A binder for this site must cover a helix rich in carboxylates, which are costly to remove from water, while also fitting a neighbouring loop whose glycines offer only backbone. The target is a barstar (barnase inhibitor) domain-containing protein from Cyanobacteriota, possibly represented here by a single domain. The binder is an antibody Fv, with heavy-chain (HC) and light-chain (LC) residues numbered sequentially along each chain; residues with no chain label belong to the target. All structures and binding changes are computed predictions, not measurements.

Target sequence: MNQHVAFMTSQPSPVVAANRQPTVEKVIEALSGQGIQVFYLDGREIYNKETFLTKAATAMNFPSYFGGNWDAFEECITDLTWYPAEKYVVIYERPDILAQADPTAWQTALDILRAAEEYWQAKNIPLNVFLLN

Starting Fv: VH: EVQLVQSGAEVKKPGASVKVSCKASGYTFTSYKMHWVRQAPGQGLEWIGYIYPPLGRTTYARKFQGRVTMTADTSTSTVYMELSSLRSEDTAVYYCAREGRGGRGYFAYWGQGTLVTVSS VL: DVQVTQSPSSLSASVGDRVTITCRSSQSLLNSIGNNTLSWYLHKPGKAPQLLIYEASKRASGVPDRFSGSGSGTDFTLTISSLQPEDFATYYCQQYLDSPITFGQGTKVEIK

A model of the two together, with the target as the first chain:
């Protein structure tokens, strides 16, 4: 398993029981302050294929020709010419909701995200996906 | 002008393999999936699969899994489709076709077709 | 997998006739952004297929006005308002909601 994927799937925060998580807003602000292009997926609104694709398209501002399917998601997330950057971060909060509600969609989304991380790494433009619970 | 130019006709024996090429020009090769579609004599159009050149990622119709391999060479803007363990029912015209923008799997652009004949 | 079925399998018509062909899908072809993922092709022996209609109703570049597509969800129609001599061919519908891509079995339009 890819180190990024293993990290993403194995790191539910222990903080829920003991603490204060950093707000996602503060994490986004910190990364943006470093010149990183940050995309946020609110998993509380994502429970099937259709809601994943809609929220991803909005969060990443996919062009109007976005085809509205997994093949289109793959093409857009490996393009990003409308948001050029030297680093990208995807913050996906509560991915467990999709994983439980629509396991097939979750598996497909995860496979595409893994492929996108590898693609961008090969171009020396890191794209990292962080899964937050 | 978008053009898809395929390799020439092939005659093969059962059990052999065939490799058909499709050279693309007139668009950004790495921005679109390339699909393969065939038509056997007296039959309809049949989708074989696609390749996404920047990732080399492929998806094949279940009927062809295990017998088809698609590859892409981004330096020459060429895709290849190899079909192995040929049978007489694989006799067909094979087309490459480029999808619509944004992962929309309709085909406005087609290669000229490559006849593959499999006969004893 | 999504299946699409055309009707009729063949028809005979004269130049000038209005022709309709139907395509029925096993599930809705509306994608996540509300577009119908259905296309229509014209195919003649010895030539590559020609795209006529995409997104159920949008005419491809260079396609004459006599071709129109309609329908949504599971039921779709291709209409040729006044059949021309060059329109005698086999017509296919095709879904592209997701892979695998599937085609209808075809409708042969023959001269009467």
């Amino acid at each position: 398993m890819n180190q990024h994927v293993a990290f993403m799937t194995s790191q539910p925060s222990p903080v829920v029981a003991a603490n204060r998580q950093p707000t996602v807003e503060k994490v986004i602000e910190a990364l943006s302050g470093q010149g990183i292009q940050v995309f946020y997926l609110d998993g509380r609104e994502i429970y099937n294929k259709e809601t994943f694709l809609t929220k991803a398209a909005t969060a990443m501002n996919f062009p109007s020709y976005f085809g509205g399917n997994w093949d289109a998601f793959e093409e857009c997330i490996t393009d990003l010419t409308w948001y050029p950057a030297e680093k990208y971060v995807v913050i996906y909060e509560r991915p467990d909701i999709l994983a439980q509600a629509d396991p097939t969609a979750w598996q497909t989304a995860l496979d595409i995200l893994r492929a996108a991380e590898e693609y961008w790494q090969a171009k020396n433009i890191p794209l990292n996906v962080f899964l937050l619970n | 002008e978008v053009q898809l130019v395929q390799s020439g006709a092939e005659v093969k024996k059962p059990g052999a393999s065939v490799k058909v090429s499709c050279k693309a020009s007139g668009y950004t090769f790495t921005s679109y999936k390339m699909h393969w579609v065939r038509q056997a004599p007296g039959q309809g159009l049949e989708w074989i699969g696609y390749i996404y050149p920047p990732l080399g990622r492929t998806t094949y119709a279940r009927k062809f899994q295990g017998r088809v391999t698609m590859t892409a060479d981004t330096s020459t803007s060429t895709v290849y489709m190899e079909l192995s363990s040929l049978r007489s029912e694989d006799t067909a015209v094979y087309y490459c076709a480029r999808e619509g923008r944004g992962g929309r799997g309709y085909f406005a652009y087609w290669g000229q077709g490559t006849l593959v004949t499999v006969s004893s | 997998d999504v299946q699409v079925t055309q009707s009729p399998s063949s028809l005979s018509a004269s130049v000038g006739d209005r022709v309709t062909i139907t395509c029925r899908s096993s599930q809705s072809l509306l994608n996540s952004i509300g577009n119908n993922t259905l296309s229509w092709y014209l195919h003649k022996p010895g030539k590559a297929p020609q795209l006529l209609i995409y997104e159920a109703s949008k005419r491809a570049s260079g396609v004459p006005d006599r071709f129109s597509g309609s329908g949504s969800g599971t039921d779709f129609t291709l209409t040729i308002s006044s059949l021309q001599p060059e329109d005698f061919a086999t017509y296919y519908c095709q879904q592209y909601l997701d892979s695998p891509i599937t085609f209808g079995q075809g409708t042969k339009v023959e001269i009467k």

The first variant carries LC p.Asp98Glu, which lengthens a CDR-L3 side chain that forms a salt bridge with Lys49. If this swap is engineered into the binder, the target is predicted to find it an essentially unchanged partner, and the starting design remains the running best. Glutamate keeps the bridge, suggesting that the flexible lysine accommodates either length.

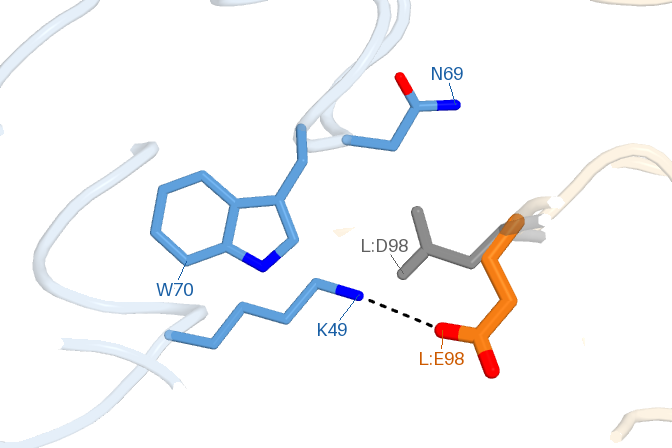
LC p.Asp98Glu beside target Lys49, Asn69 and Trp70, with the old side chain gray, the new one orange and target residues blue. Dashes in these pictures mark polar contacts in a single prediction; the text goes by what most predictions agree on, which may be fewer bonds.

HC p.Ser31Arg replaces a CDR-H1 serine that only grazes Glu75. In this variant, the modelled bond with the target is stronger than in the running best, and the swap is carried forward. Arginine lies against Asp79 and forms a salt bridge with it, probably helping by reaching a charge that serine cannot. HC Arg101 also gains a bridge to Asp79, and HC Arg104 a hydrogen bond to the Tyr65 backbone.

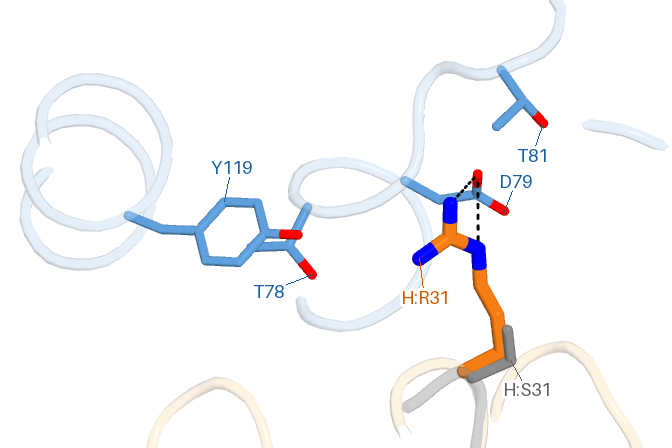
HC p.Ser31Arg with target Thr78, Asp79, Thr81 and Tyr119.

LC p.Ser99Leu removes a CDR-L3 hydroxyl that hydrogen-bonds to Asp71. Its predicted consequence for complex formation is a loss, so serine stays. Leucine makes little contact with Asp71, and a bulky hydrocarbon is presumably a poor neighbour for that carboxylate.

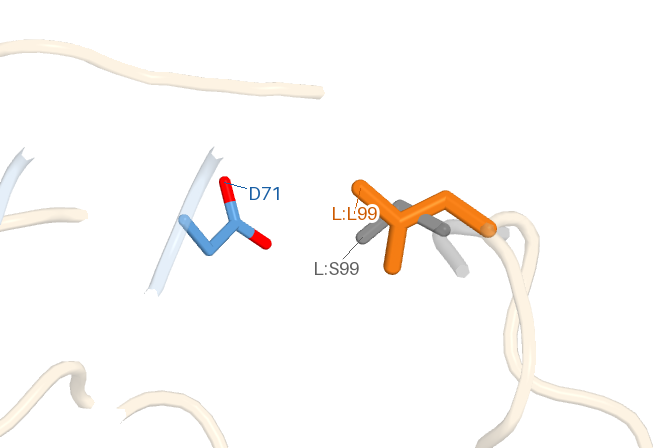
LC p.Ser99Leu with target Asp71.

LC p.Asn35Gly removes a CDR-L1 side chain that has no persistent target contact. Owing to this swap, the complex is predicted to strengthen, and the variant becomes the running best. Glycine makes no lasting contact either, but LC Asn31 and LC Ser32 now rest against Gly68, the serine adding a hydrogen bond between backbones. The benefit may be indirect, with glycine's conformational freedom letting the loop settle.

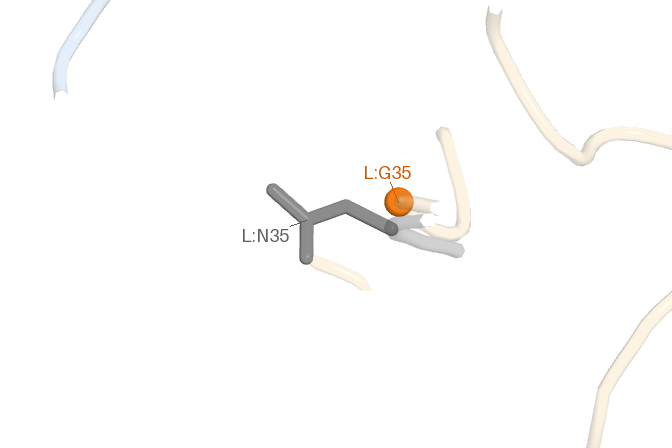
LC p.Asn35Gly, with no target residue near enough to draw.

LC p.Ser32Phe alters a CDR-L1 serine that touches Glu50, Leu53 and Gly68 and hydrogen-bonds to the Gly68 backbone. With phenylalanine installed, the target is expected to find the binder about as tight a partner as before, and the swap is not adopted. The ring touches the same residues without the hydrogen bonds, while LC Ile33 shifts from Phe66 to Gly67 and Gly68. Nonpolar contact may roughly offset the lost polar bonds.

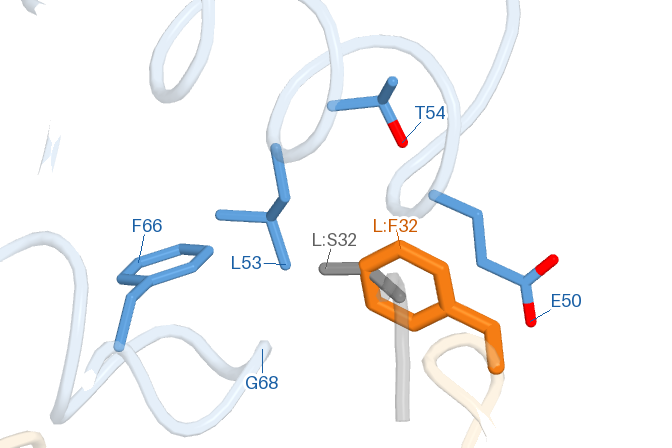
LC p.Ser32Phe with target Glu50, Leu53, Thr54, Phe66 and Gly68.

HC p.Arg104Ser shortens a CDR-H3 residue that lies along Tyr65 and Gly67 and hydrogen-bonds to the Tyr65 backbone. In this variant, computed binding is weaker than in the running best, which keeps its arginine. Serine scarcely reaches either residue, suggesting that a long side chain is needed to engage the target loop from here.

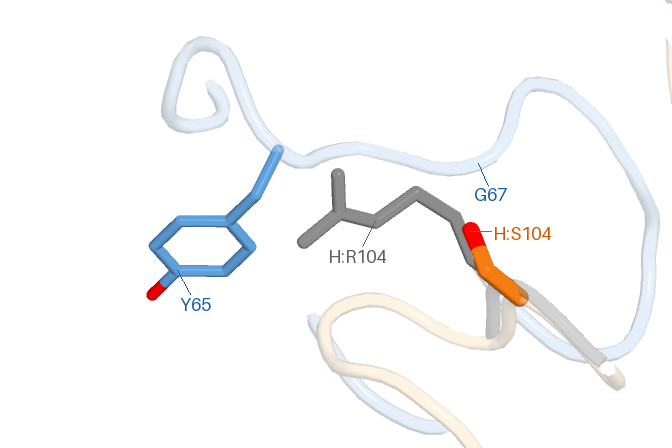
HC p.Arg104Ser with target Tyr65 and Gly67.

HC p.Lys33Ser replaces a CDR-H1 lysine that forms salt bridges with Glu74 and Glu75, touches Asp71 and hydrogen-bonds to its backbone. The predicted consequence for complex formation is a large loss, and the swap is discarded. The variant cannot be placed reliably on the target, so its contacts are unknown. A likely cause is that the clustered acids lose a central countercharge.

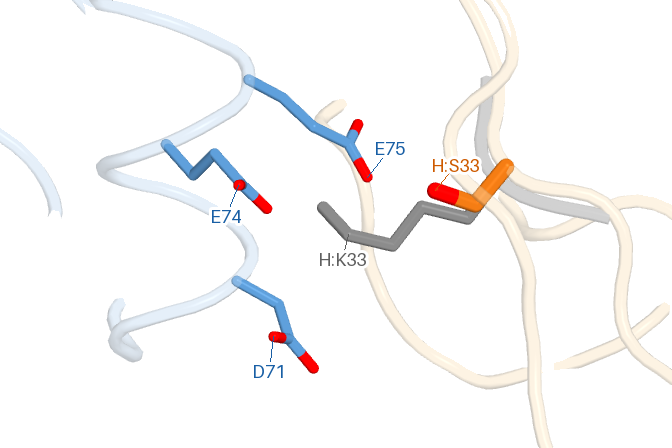
HC p.Lys33Ser laid onto the earlier design's pose, with target Asp71, Glu74 and Glu75.

HC p.Lys33Arg exchanges the same lysine, paired with Glu74 and Glu75, for a broader cation. Owing to this swap, the modelled complex strengthens, giving a new running best. Arginine preserves the lysine's interactions, adds a salt bridge to Asp71 and presses against Glu75. Its guanidinium group probably spans the acidic cluster better, even though the hydrogen bonds from LC Leu97 to Asn69 and from LC Ser99 to Asp71 disappear.

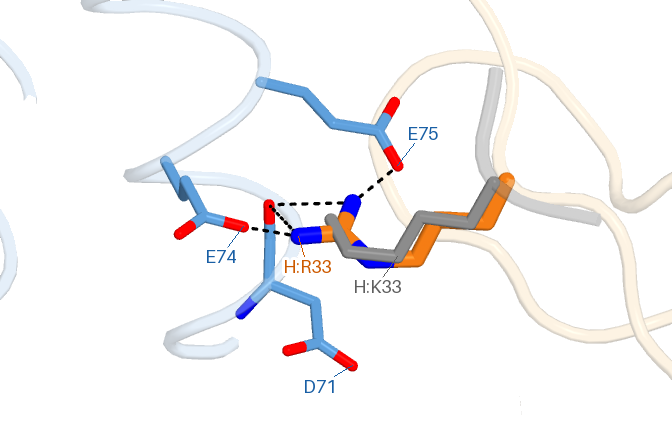
HC p.Lys33Arg with target Asp71, Glu74 and Glu75.

HC p.Arg33Tyr puts a neutral aromatic residue where arginine bridges Asp71, Glu74 and Glu75. If this swap is introduced, the target is predicted to find the binder a far looser partner, so arginine stays. No dependable binding geometry emerges. Bulk and a hydroxyl apparently cannot substitute for positive charge.

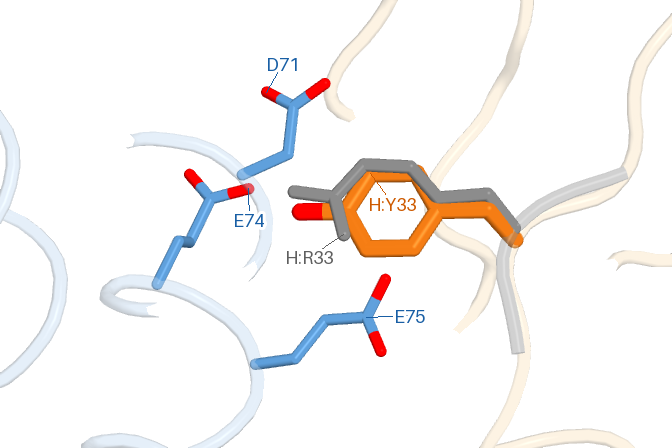
HC p.Arg33Tyr superimposed on the earlier design's pose, with target Asp71, Glu74 and Glu75.

HC p.Arg101Lys changes a CDR-H3 arginine that rests on Tyr65, hydrogen-bonds to it and pairs with Asp79. In this variant, the predicted bond with the target is about as strong as in the running best, which is retained. Lysine keeps only the packing against Tyr65. The polar contacts seem to add little, perhaps because HC Arg31 already engages Asp79.

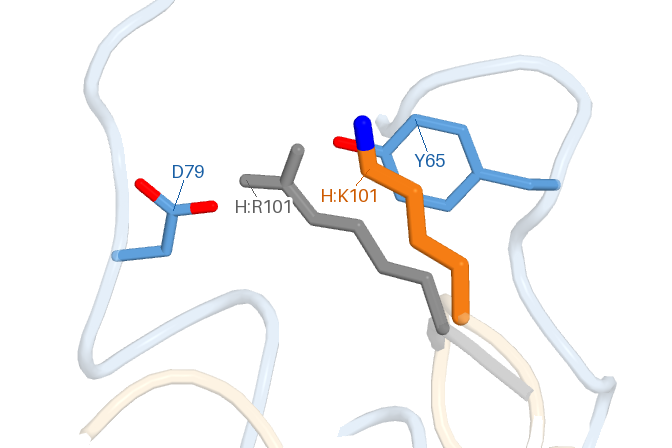
HC p.Arg101Lys with target Tyr65 and Asp79.

HC p.Arg31Phe replaces the CDR-H1 arginine that lies against Asp79, pairs with its charge and, in this design, hydrogen-bonds to the Thr78 backbone. The computed consequence for complex formation is little or no difference, and arginine is kept. Phenylalanine contacts Asp79 and Thr81. Since it matches arginine without a charge, the earlier gain over serine may owe as much to reach and contact area as to the salt bridge.

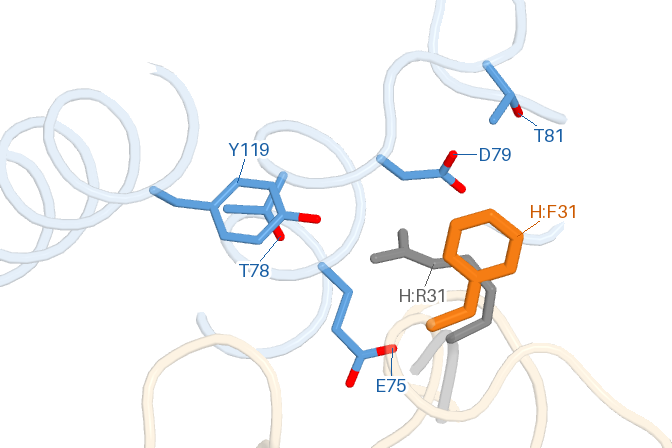
HC p.Arg31Phe with target Glu75, Thr78, Asp79, Thr81 and Tyr119.

LC p.Leu97Gln introduces an amide at a CDR-L3 position that merely brushes Asn69. After this swap, the complex is predicted to hold much as before, and the running best stands. Glutamine finds no stable partner, consistent with a peripheral position. Some CDR-L1 contacts with Leu53 and Gly68 lapse without evident cost.

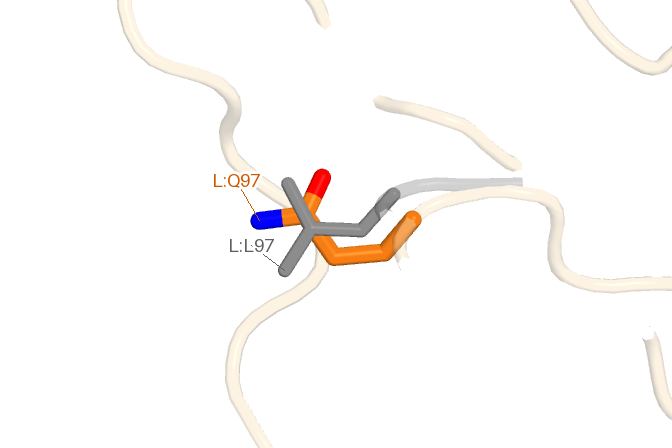
LC p.Leu97Gln, with no target residue within drawing distance.

LC p.Ser32Phe is now applied to the design containing HC Arg33, in which the serine still touches Glu50, Leu53 and Gly68 and hydrogen-bonds to the Gly68 backbone. With the swap in this background, the target is predicted to find the binder a tighter partner, and phenylalanine is carried forward. The ring again keeps the packing without the hydrogen bonds, and LC Ile33 again moves to Gly67 and Gly68, while LC Asp98 loses its bridge to Lys49. Only HC p.Lys33Arg separates this background from the earlier one, so the swaps may interact, but the contacts do not explain how.

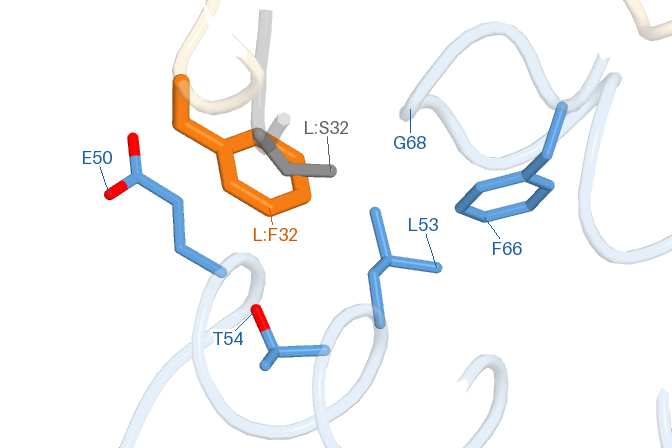
LC p.Ser32Phe beside target Glu50, Leu53, Thr54, Phe66 and Gly68.

HC p.Arg33Asn substitutes a short, neutral amide for the arginine paired with Asp71, Glu74 and Glu75. In this variant, modelled binding is far weaker than in the running best, and the swap is dropped. Its position on the target is too uncertain to assign contacts. As with serine and tyrosine, hydrogen-bonding capacity without charge appears insufficient.

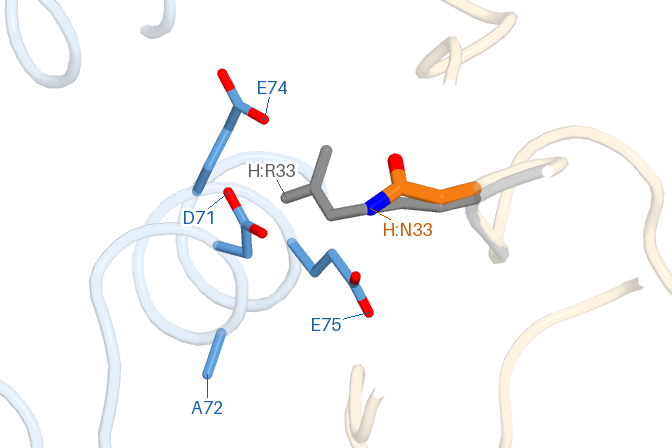
HC p.Arg33Asn overlaid on the earlier design's pose, with target Asp71, Ala72, Glu74 and Glu75.

LC p.Ile33Asn places a polar residue where a CDR-L1 isoleucine covers Gly67 and Gly68. The expected consequence for complex formation is a loss, so isoleucine remains. Asparagine only skims Phe66, Gly67 and Gly68, and the return of the bridge from LC Asp98 to Lys49 does not compensate. The exposed glycine surface probably suits a branched nonpolar side chain better.

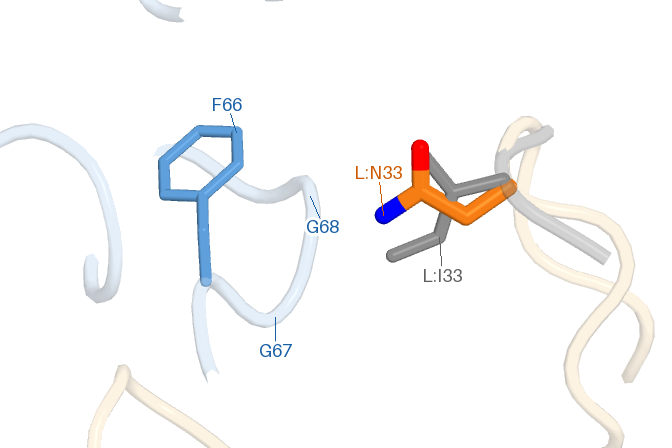
LC p.Ile33Asn with target Phe66, Gly67 and Gly68.

The best design overall combines HC p.Ser31Arg, HC p.Lys33Arg, LC p.Ser32Phe and LC p.Asn35Gly. It is predicted to bind far better than the starting Fv, and its interface is modelled with confidence.

Final Fv: VH: EVQLVQSGAEVKKPGASVKVSCKASGYTFTRYRMHWVRQAPGQGLEWIGYIYPPLGRTTYARKFQGRVTMTADTSTSTVYMELSSLRSEDTAVYYCAREGRGGRGYFAYWGQGTLVTVSS VL: DVQVTQSPSSLSASVGDRVTITCRSSQSLLNFIGGNTLSWYLHKPGKAPQLLIYEASKRASGVPDRFSGSGSGTDFTLTISSLQPEDFATYYCQQYLDSPITFGQGTKVEIK

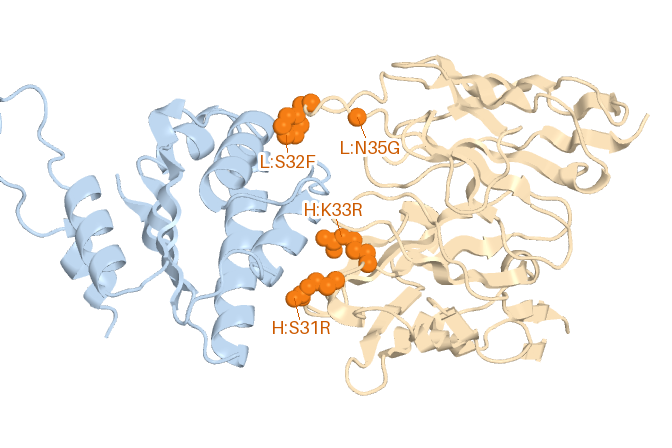
The whole final complex, with the target pale blue, the binder pale orange and side chains that differ from the start as orange spheres.

Above all, the predictions favor a cation at HC position 33, facing Asp71, Glu74 and Glu75, with arginine preferred to lysine. HC Tyr50, HC Tyr52, HC Leu55 and HC Arg57 also contact this helix, although no variant tests them. Near Asp79, HC position 31 benefits from a large side chain, either arginine or phenylalanine. At Tyr65, HC position 104 favors arginine over serine, whereas HC position 101 accepts arginine or lysine.

Around the target's glycine loop, the predictions favor isoleucine at LC position 33, glycine at LC position 35 and, once HC Arg33 is present, phenylalanine at LC position 32. LC positions 97 and 98 tolerate the swaps tried. The changes to avoid are leucine at LC position 99, a short polar residue at HC position 104 or LC position 33 and, most of all, a neutral residue at HC position 33.